Substitutions in a minibinder against a Xanthomonadales secreted protein

The target is a secreted protein from Xanthomonadales, possibly a single domain of it: MATIDSFVPAGSKALDTQRGDLTGAGHSDALVVISPPATGNEKLGEGQPRRVLLLTQNADGSVQKAAENNRIVPCARCGGLAGDPYAFSRVQPGQFTISISGGSRERWADDFTFKYSADKQTWLLDKVVRDLSDTETEQHNTLELTDKDFGTVTFQDFDPVTLKKVAALDEAGAQKQN

The starting design is a 76-residue minibinder: SIEEFLKILKGYVSPEDYEKAKKVFEEIEKVLARGGSREEKNEVREKLKKIYRVLFRYPLPQEAVEFQPSFLRLVQ

This is the structural model for those sequences.
């Protein structure tokens, strides 16, 4: 019978495994973030993105791959000087959230929440929270997006590069001049 | 606050994982109190990410889930 480990290819590594009820039906499902093999020579901004797998439990207790995405979680060296952009994932009945963050002086953070649609038998993007902050000035902008902003988007088709961006931060040291 | 979060965790996670989380948050407080460097903040951020991956395997209450974004911002 297929287990979670059987979905991790040889040479790849399960960076994170979060068990829970992805569909709201009470099954023991899993969200798995898979890191591809690294050569060790990747420059900043280079490397293969991670795969996020959604594994659903069958009636016989085995798991199957219900969906995947290789655009949400960037490569290990794709988070700027902040390091690995993958933060965490969280599973709740019928929904999940994936969090990524990165940058250098300006730090960005994205939380992507998906909810299961019984009608479409797949997960749809439900909410996005984007943060941008400046570690030196402490300025901070937040942007919340819903389906009114991005429409109907499945987890499998989602690509964060298509989303509206957070407003740019002011660089002025306004607190000194006030 | 960190103190409120730890109090909530104590009722939901194993004693071992509670102590791991407590140590990470104590380290965060020390780094912030001394005005830690970017490198020190990056180090504790990585520990915080790893501890979140452990803690979110527990069926935490919604109020605990609501604290986590604030803590990551403390060490940006």

All structures and binding effects described here are computed predictions, and none is an experimental measurement.

1. The first mutant changes proline 69 to phenylalanine in binder helix 4, where the proline has no steady contact with the target. The substitution is predicted to be advantageous, and the mutant becomes the incumbent. The new ring lies against target Phe88, Thr97 and Asp111, although binder Arg57 loses its salt bridge to target Asp16 and binder Gln62 its hydrogen bond to target Gln92. Covering more of the target's strands probably outweighs those losses, and removing a proline may also steady the helix.

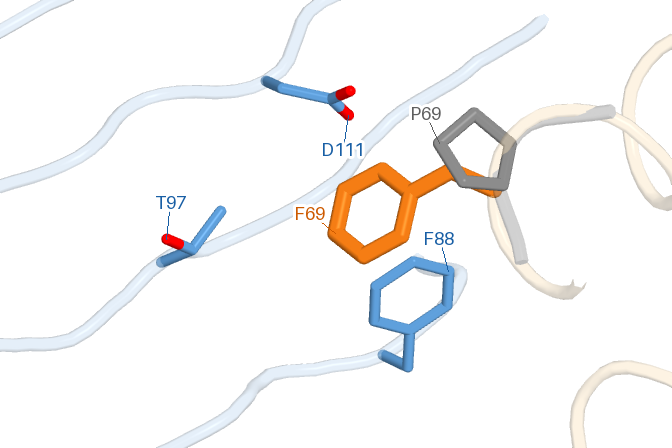
Proline 69 to phenylalanine, with the old side chain in gray, the new one in orange, and target Phe88, Thr97 and Asp111 in blue. Each close-up shows one of several predicted models, with close polar atoms joined by dashes; the text goes by what most predictions agree on, which may be fewer bonds.

2. Next come arginine 53 to glycine in helix 3 and leucine 60 to methionine in a loop. The arginine rests against target Asp16, Tyr86 and Phe88, hydrogen-bonds to the backbone of Tyr86 and Ala87, and reaches Gln18 through its own backbone. The leucine only grazes target Arg90. The mutant comes out far behind in the prediction, with no reliable placement on the target. Losing the arginine's network is the likelier cause, though the substitutions are not separated.

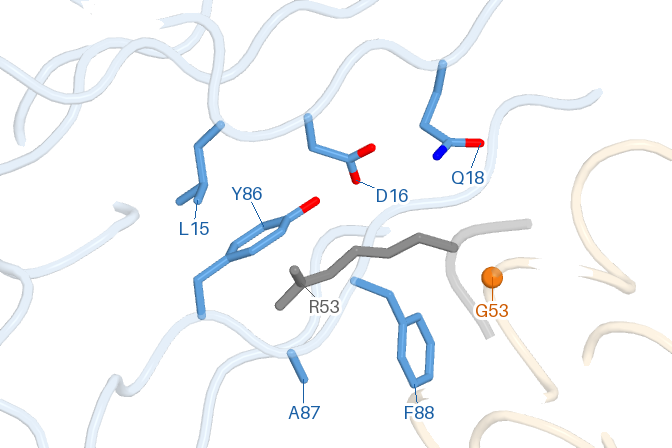
Arginine 53 to glycine, beside target Asp16, Gln18, Tyr86, Ala87 and Phe88.

3. In helix 3, arginine 45 to aspartate is paired with lysine 49 to methionine. The arginine hydrogen-bonds to target Ser101 near the like-charged Arg107, while the lysine bonds to the backbone of target Asp84 and touches Ala87. The pair is predicted to be severely damaging. The binder sits differently, with Asp45 forming a salt bridge to target Arg90 and Met49 meeting target Phe88. One or both basic residues presumably help set the original orientation.

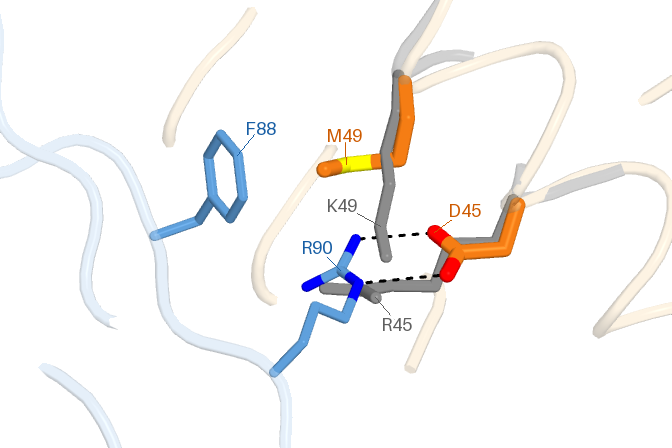
Arginine 45 to aspartate and lysine 49 to methionine near target Phe88 and Arg90, with the old binder laid onto the new pose.

4. This mutant combines arginine 73 to asparagine in helix 4 with glutamine 76 to aspartate at the binder's tail. The arginine forms a salt bridge with target Asp131, and the glutamine touches target Arg107 and Thr135 and hydrogen-bonds to Ser133. The prediction puts the mutant far behind the incumbent. No convincing bound arrangement emerges. Removing a positive charge and adding a negative one near an acidic part of the target is a plausible explanation.

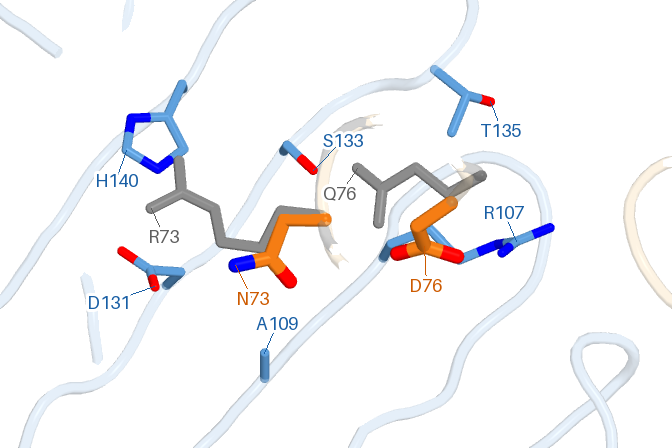
Arginine 73 to asparagine and glutamine 76 to aspartate, laid onto the earlier pose beside target Arg107, Asp131, Ser133 and Thr135.

5. Asparagine 42 to aspartate alters a helix 3 residue that touches target Ala82 and hydrogen-bonds to Arg107. The substitution is predicted to be tolerated, and the incumbent stays. The aspartate forms a salt bridge with target Arg107, which binder Arg38 now also touches, while binder Gln76 leaves target Thr135. Exchanging an existing hydrogen bond for a charge pair may bring little net gain.

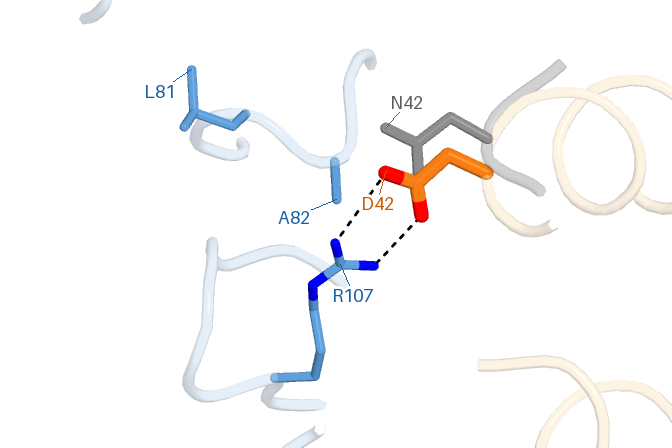
Asparagine 42 to aspartate, with target Leu81, Ala82 and Arg107.

6. Glutamine 68 to methionine and leucine 74 to arginine both fall in helix 4, where neither old residue has a steady target contact in the incumbent. The mutant comes out ahead in the prediction, and both substitutions are carried forward. Neither new side chain engages the target consistently, and binder Gln76 loses its contacts with target Ser133 and Thr135. The contacts do not explain this gain.

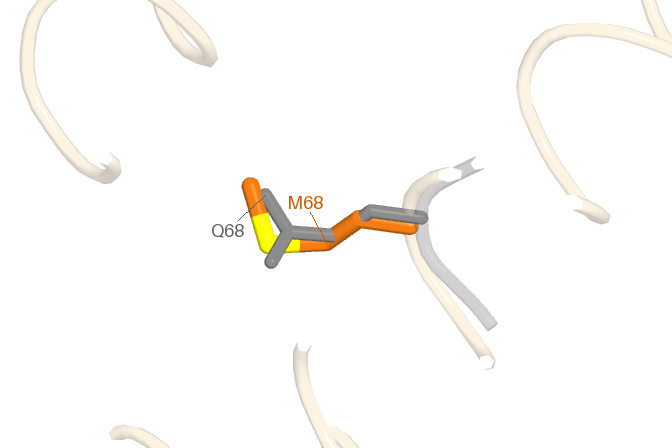
Glutamine 68 to methionine, with no target residue close enough to be drawn.

7. Helix 3 now receives arginine 38 to methionine and tyrosine 52 to phenylalanine. The arginine forms a salt bridge with target Glu136, touches Arg105 and lies near Arg107; the tyrosine leans on target Phe88. The mutant comes out level in the prediction and is not kept. Binder Met38 finds target Leu81, Phe52 preserves the ring contact, and the backbone of binder residues 56, 58 and 60 gains hydrogen bonds to target Arg90. The salt bridge and the tyrosine hydroxyl both seem replaceable, at least together.

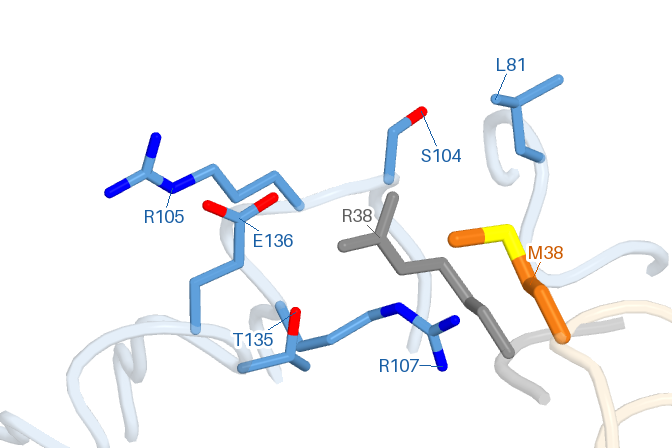
Arginine 38 to methionine, among target Leu81, Arg105, Arg107 and Glu136.

8. Arginine 57 to glutamate in helix 3 comes with phenylalanine 69 to glutamine in helix 4. In this incumbent the arginine pairs with target Asp16 and bonds to the backbone of Thr17, while the phenylalanine covers target Phe88, Thr97 and Asp111. The substitutions are predicted to be tolerated but are not adopted. Binder Glu57 turns to target Gln18 and Arg19, forming a salt bridge with the latter. Binder Gln69 keeps only target Phe88, and binder Gln76 regains target Ser133 and Thr135, so gains and losses may cancel.

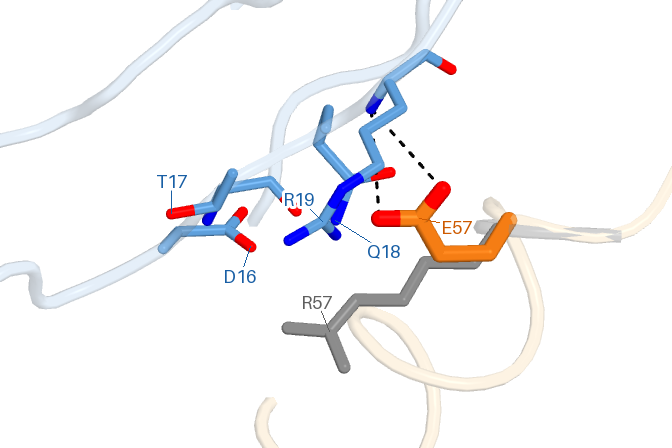
Arginine 57 to glutamate, alongside target Asp16, Thr17, Gln18 and Arg19.

9. Asparagine 42 to aspartate returns, this time with tyrosine 52 to methionine. The asparagine hydrogen-bonds to target Arg107 and the backbone of Leu81, and the tyrosine sits against target Phe88. This combination is predicted to be strongly damaging. Binder Asp42 pairs with target Arg107 and Met52 still reaches target Phe88, but binder Arg38 loses target Arg105 and Glu136, and binder Phe69 loses target Thr97. Since the aspartate alone is tolerated in an earlier background, suspicion falls on losing the aromatic ring at position 52.

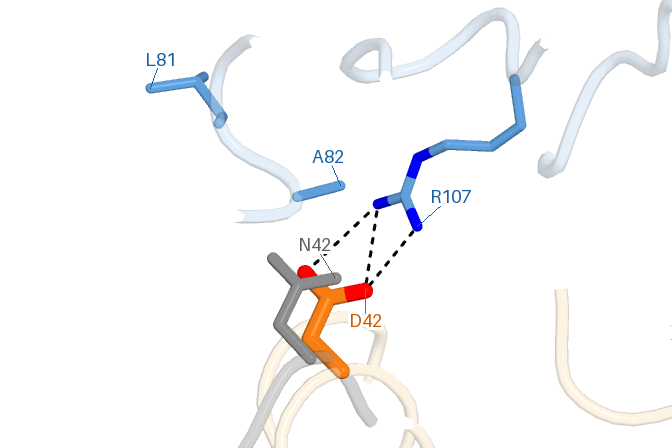
Asparagine 42 to aspartate, facing target Leu81, Ala82 and Arg107.

10. Valine 65 to isoleucine in helix 4 accompanies glutamine 76 to arginine at the tail. The valine touches target Arg90, and the glutamine target Arg107. The mutant comes out behind in the prediction. Binder Ile65 keeps the valine's contact, while Arg76 makes salt bridges to target Asp111 and Asp131 and a hydrogen bond to Ser99. However, binder Phe69 loses target Asp111 and binder Arg73 loses target Ala109, so the new arginine may compete for a surface that helix 4 already uses.

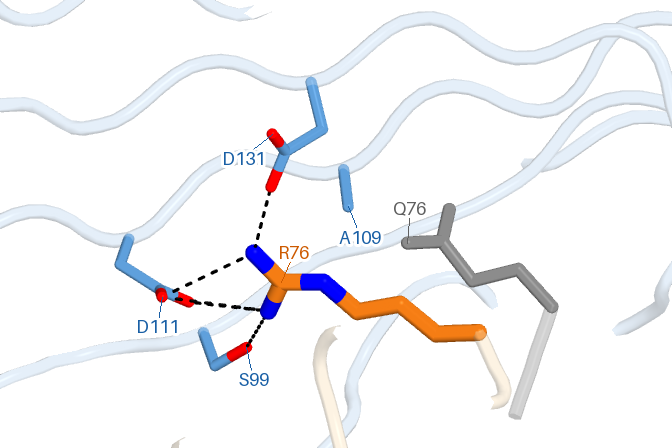
Glutamine 76 to arginine near target Ser99, Ala109, Asp111 and Asp131, with the old binder laid onto the new pose.

11. Arginine 53 to valine is made alone, at the helix 3 position that spans target Asp16, Gln18 and Tyr86 through Phe88. It is predicted to be severely damaging. The valine retains the backbone hydrogen bond to target Gln18 and the contact with Phe88, but loses Asp16, Tyr86 and Ala87. A short, branched hydrocarbon cannot donate hydrogen bonds, which suggests that arginine's reach and polar tip are what this site favors.

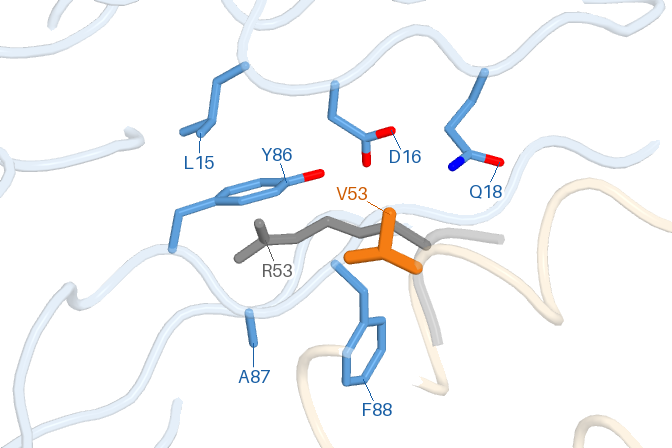
Arginine 53 to valine, with target Asp16, Gln18, Tyr86, Ala87 and Phe88.

12. Arginine 57 to aspartate and phenylalanine 69 to isoleucine replace, respectively, the partner of target Asp16 and Thr17 and the ring over target Phe88, Thr97 and Asp111. The prediction is essentially unchanged, and the incumbent remains. Binder Asp57 forms a salt bridge with target Arg19, and Ile69 touches target Phe88, although binder Tyr52 and Arg53 lose that ring. Position 57 apparently accepts either charge because the target offers a partner for each.

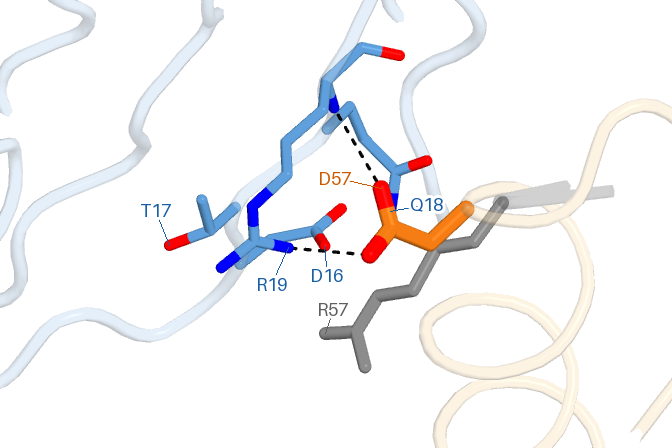
Arginine 57 to aspartate, next to target Asp16, Thr17, Gln18 and Arg19.

13. This mutant carries glutamate 46 to alanine and arginine 53 to tyrosine, both in helix 3. The glutamate merely brushes the target loop from Ala82 to Asp84, while the arginine holds its network around target Asp16 and Tyr86. The mutant falls far behind in the prediction and cannot be placed with confidence. Tyrosine probably cannot reproduce the arginine's hydrogen bonds, although a contribution from the alanine cannot be excluded.

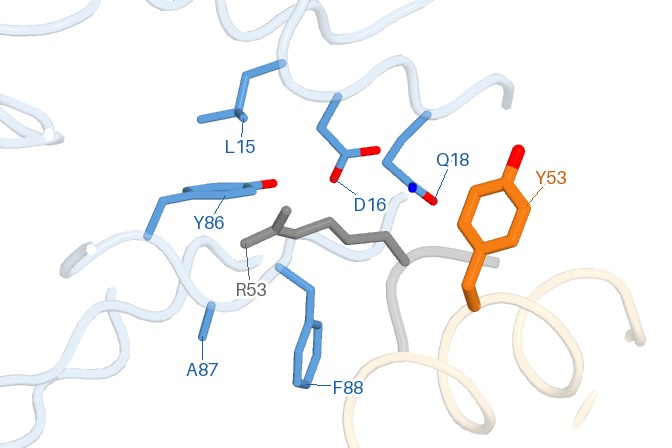
Arginine 53 to tyrosine, among target Asp16, Gln18, Tyr86, Ala87 and Phe88.

14. Lysine 49 to glutamate is combined with glutamine 76 to lysine. The old helix 3 lysine contacts target Ala87 and the backbone of Asp84, and the terminal glutamine rests on target Arg107. The pair is predicted to be damaging. The binder shifts, bringing Glu49 to target Phe88 and Arg90, and Lys76 to the backbone of target Thr17. As in mutant 3, a new acid on helix 3 pairs with target Arg90, perhaps drawing the binder out of register.

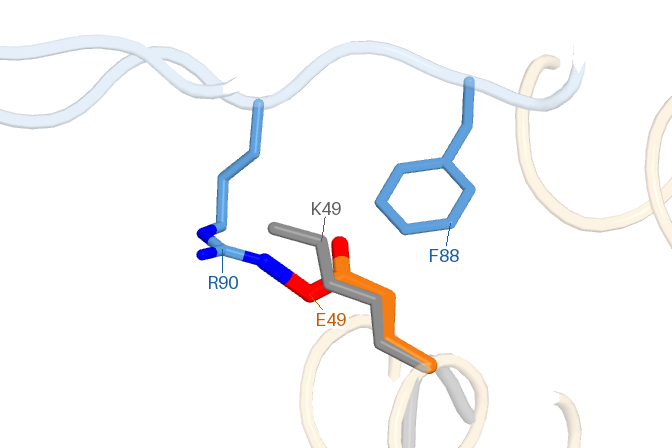
Lysine 49 to glutamate near target Phe88 and Arg90, with the old binder laid onto the new pose.

15. Glutamate 46 to histidine is a single substitution where helix 3 skims target Ala82, Gly83 and Asp84. It is predicted to be strongly damaging, leaving no well-defined complex. The glutamate's slight contacts do not account for so large an effect. The histidine ring may fit poorly beside the target loop, but that is conjecture.

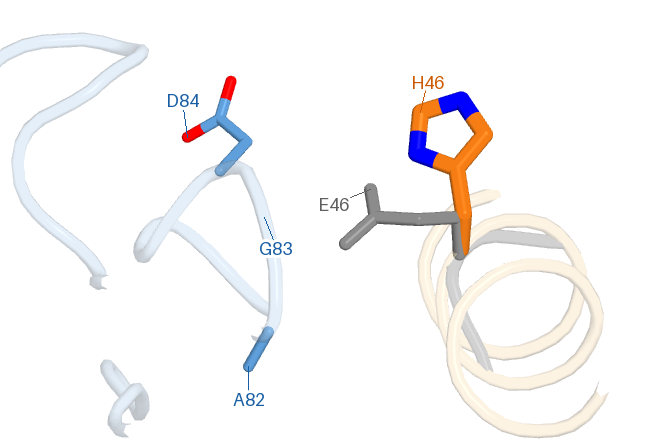
Glutamate 46 to histidine, laid onto the earlier pose beside target Ala82, Gly83 and Asp84.

16. Asparagine 42 to aspartate is now paired with phenylalanine 56 to serine, also in helix 3. The asparagine bonds to target Arg107 and the backbone of Leu81, and the phenylalanine lies on target Phe88 and Arg90. The mutant comes out ahead in the prediction and becomes the incumbent. Binder Asp42 pairs with target Arg107, binder Ser56 hydrogen-bonds to the backbone of target Ser89, and the binder backbone at 56 and 58 bonds to target Arg90. A small polar residue may allow a closer approach. The aspartate's neutral result on its own points toward the serine, though the two could act together.

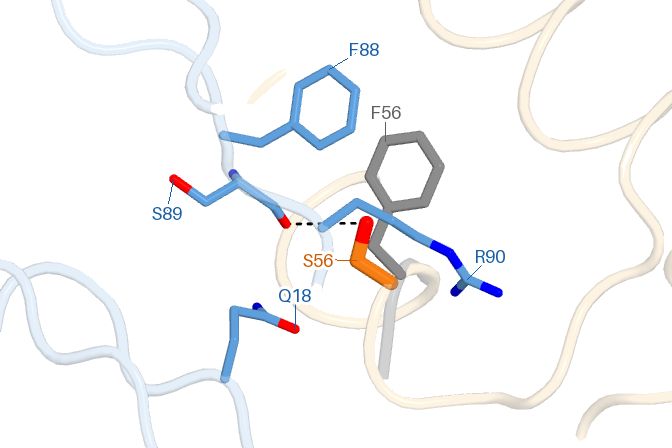
Phenylalanine 56 to serine, with target Gln18, Phe88, Ser89 and Arg90.

17. Arginine 38 to asparagine joins glutamate 46 to threonine in helix 3. The arginine now touches target Arg107, hydrogen-bonds to Thr135 and pairs with Glu136, while the glutamate has no steady partner. The substitutions are predicted to be tolerated, and the incumbent is retained. Binder Asn38 only grazes target Arg107 and Thr135, and binder Thr46 just reaches target Ala82. The arginine again looks dispensable, and position 46 does not appear to require a negative charge.

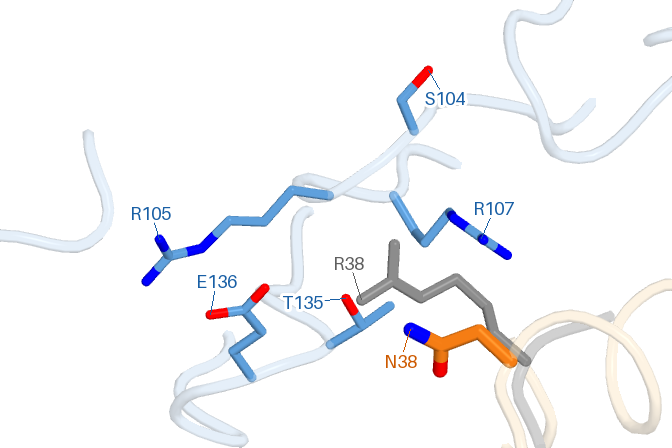
Arginine 38 to asparagine, near target Arg105, Arg107, Thr135 and Glu136.

The best design overall is mutant 16, which comes out far ahead of the start in the prediction and has a confidently modelled interface. It carries proline 69 to phenylalanine, glutamine 68 to methionine, leucine 74 to arginine, asparagine 42 to aspartate and phenylalanine 56 to serine.

Its sequence is: SIEEFLKILKGYVSPEDYEKAKKVFEEIEKVLARGGSREEKDEVREKLKKIYRVLSRYPLPQEAVEFMFSFLRRVQ

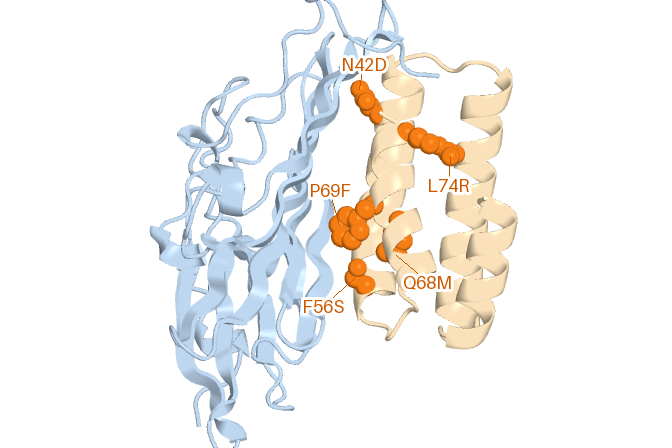
The whole final complex, with the target in pale blue, the binder in pale orange and the side chains that differ from the start as orange spheres.

The predictions favor a binder that surrounds target Phe88 with nonpolar side chains, here Tyr52, Met68, Phe69 and Leu72. Binder position 52 seems to need an aromatic ring. At 69, phenylalanine improves on proline, though glutamine and isoleucine are tolerated alongside an acid at 57. Around this patch they favor polar contacts, above all from binder Arg53 to the target backbone, probably supported by binder Arg45 and Lys49. They also favor binder Arg73 facing target Asp111 and Asp131, and a small polar residue at 56 combined with aspartate at 42 opposite target Arg107.

Binder positions 38 and 57 appear permissive. The predictions argue against replacing Arg53 or putting histidine at 46 and, on the weaker evidence of paired substitutions, against acids at 45 or 49, methionine at 52 and a charged side chain at 76. A new salt bridge is not enough to improve predicted binding, particularly when it comes with a shifted binder or disturbed packing.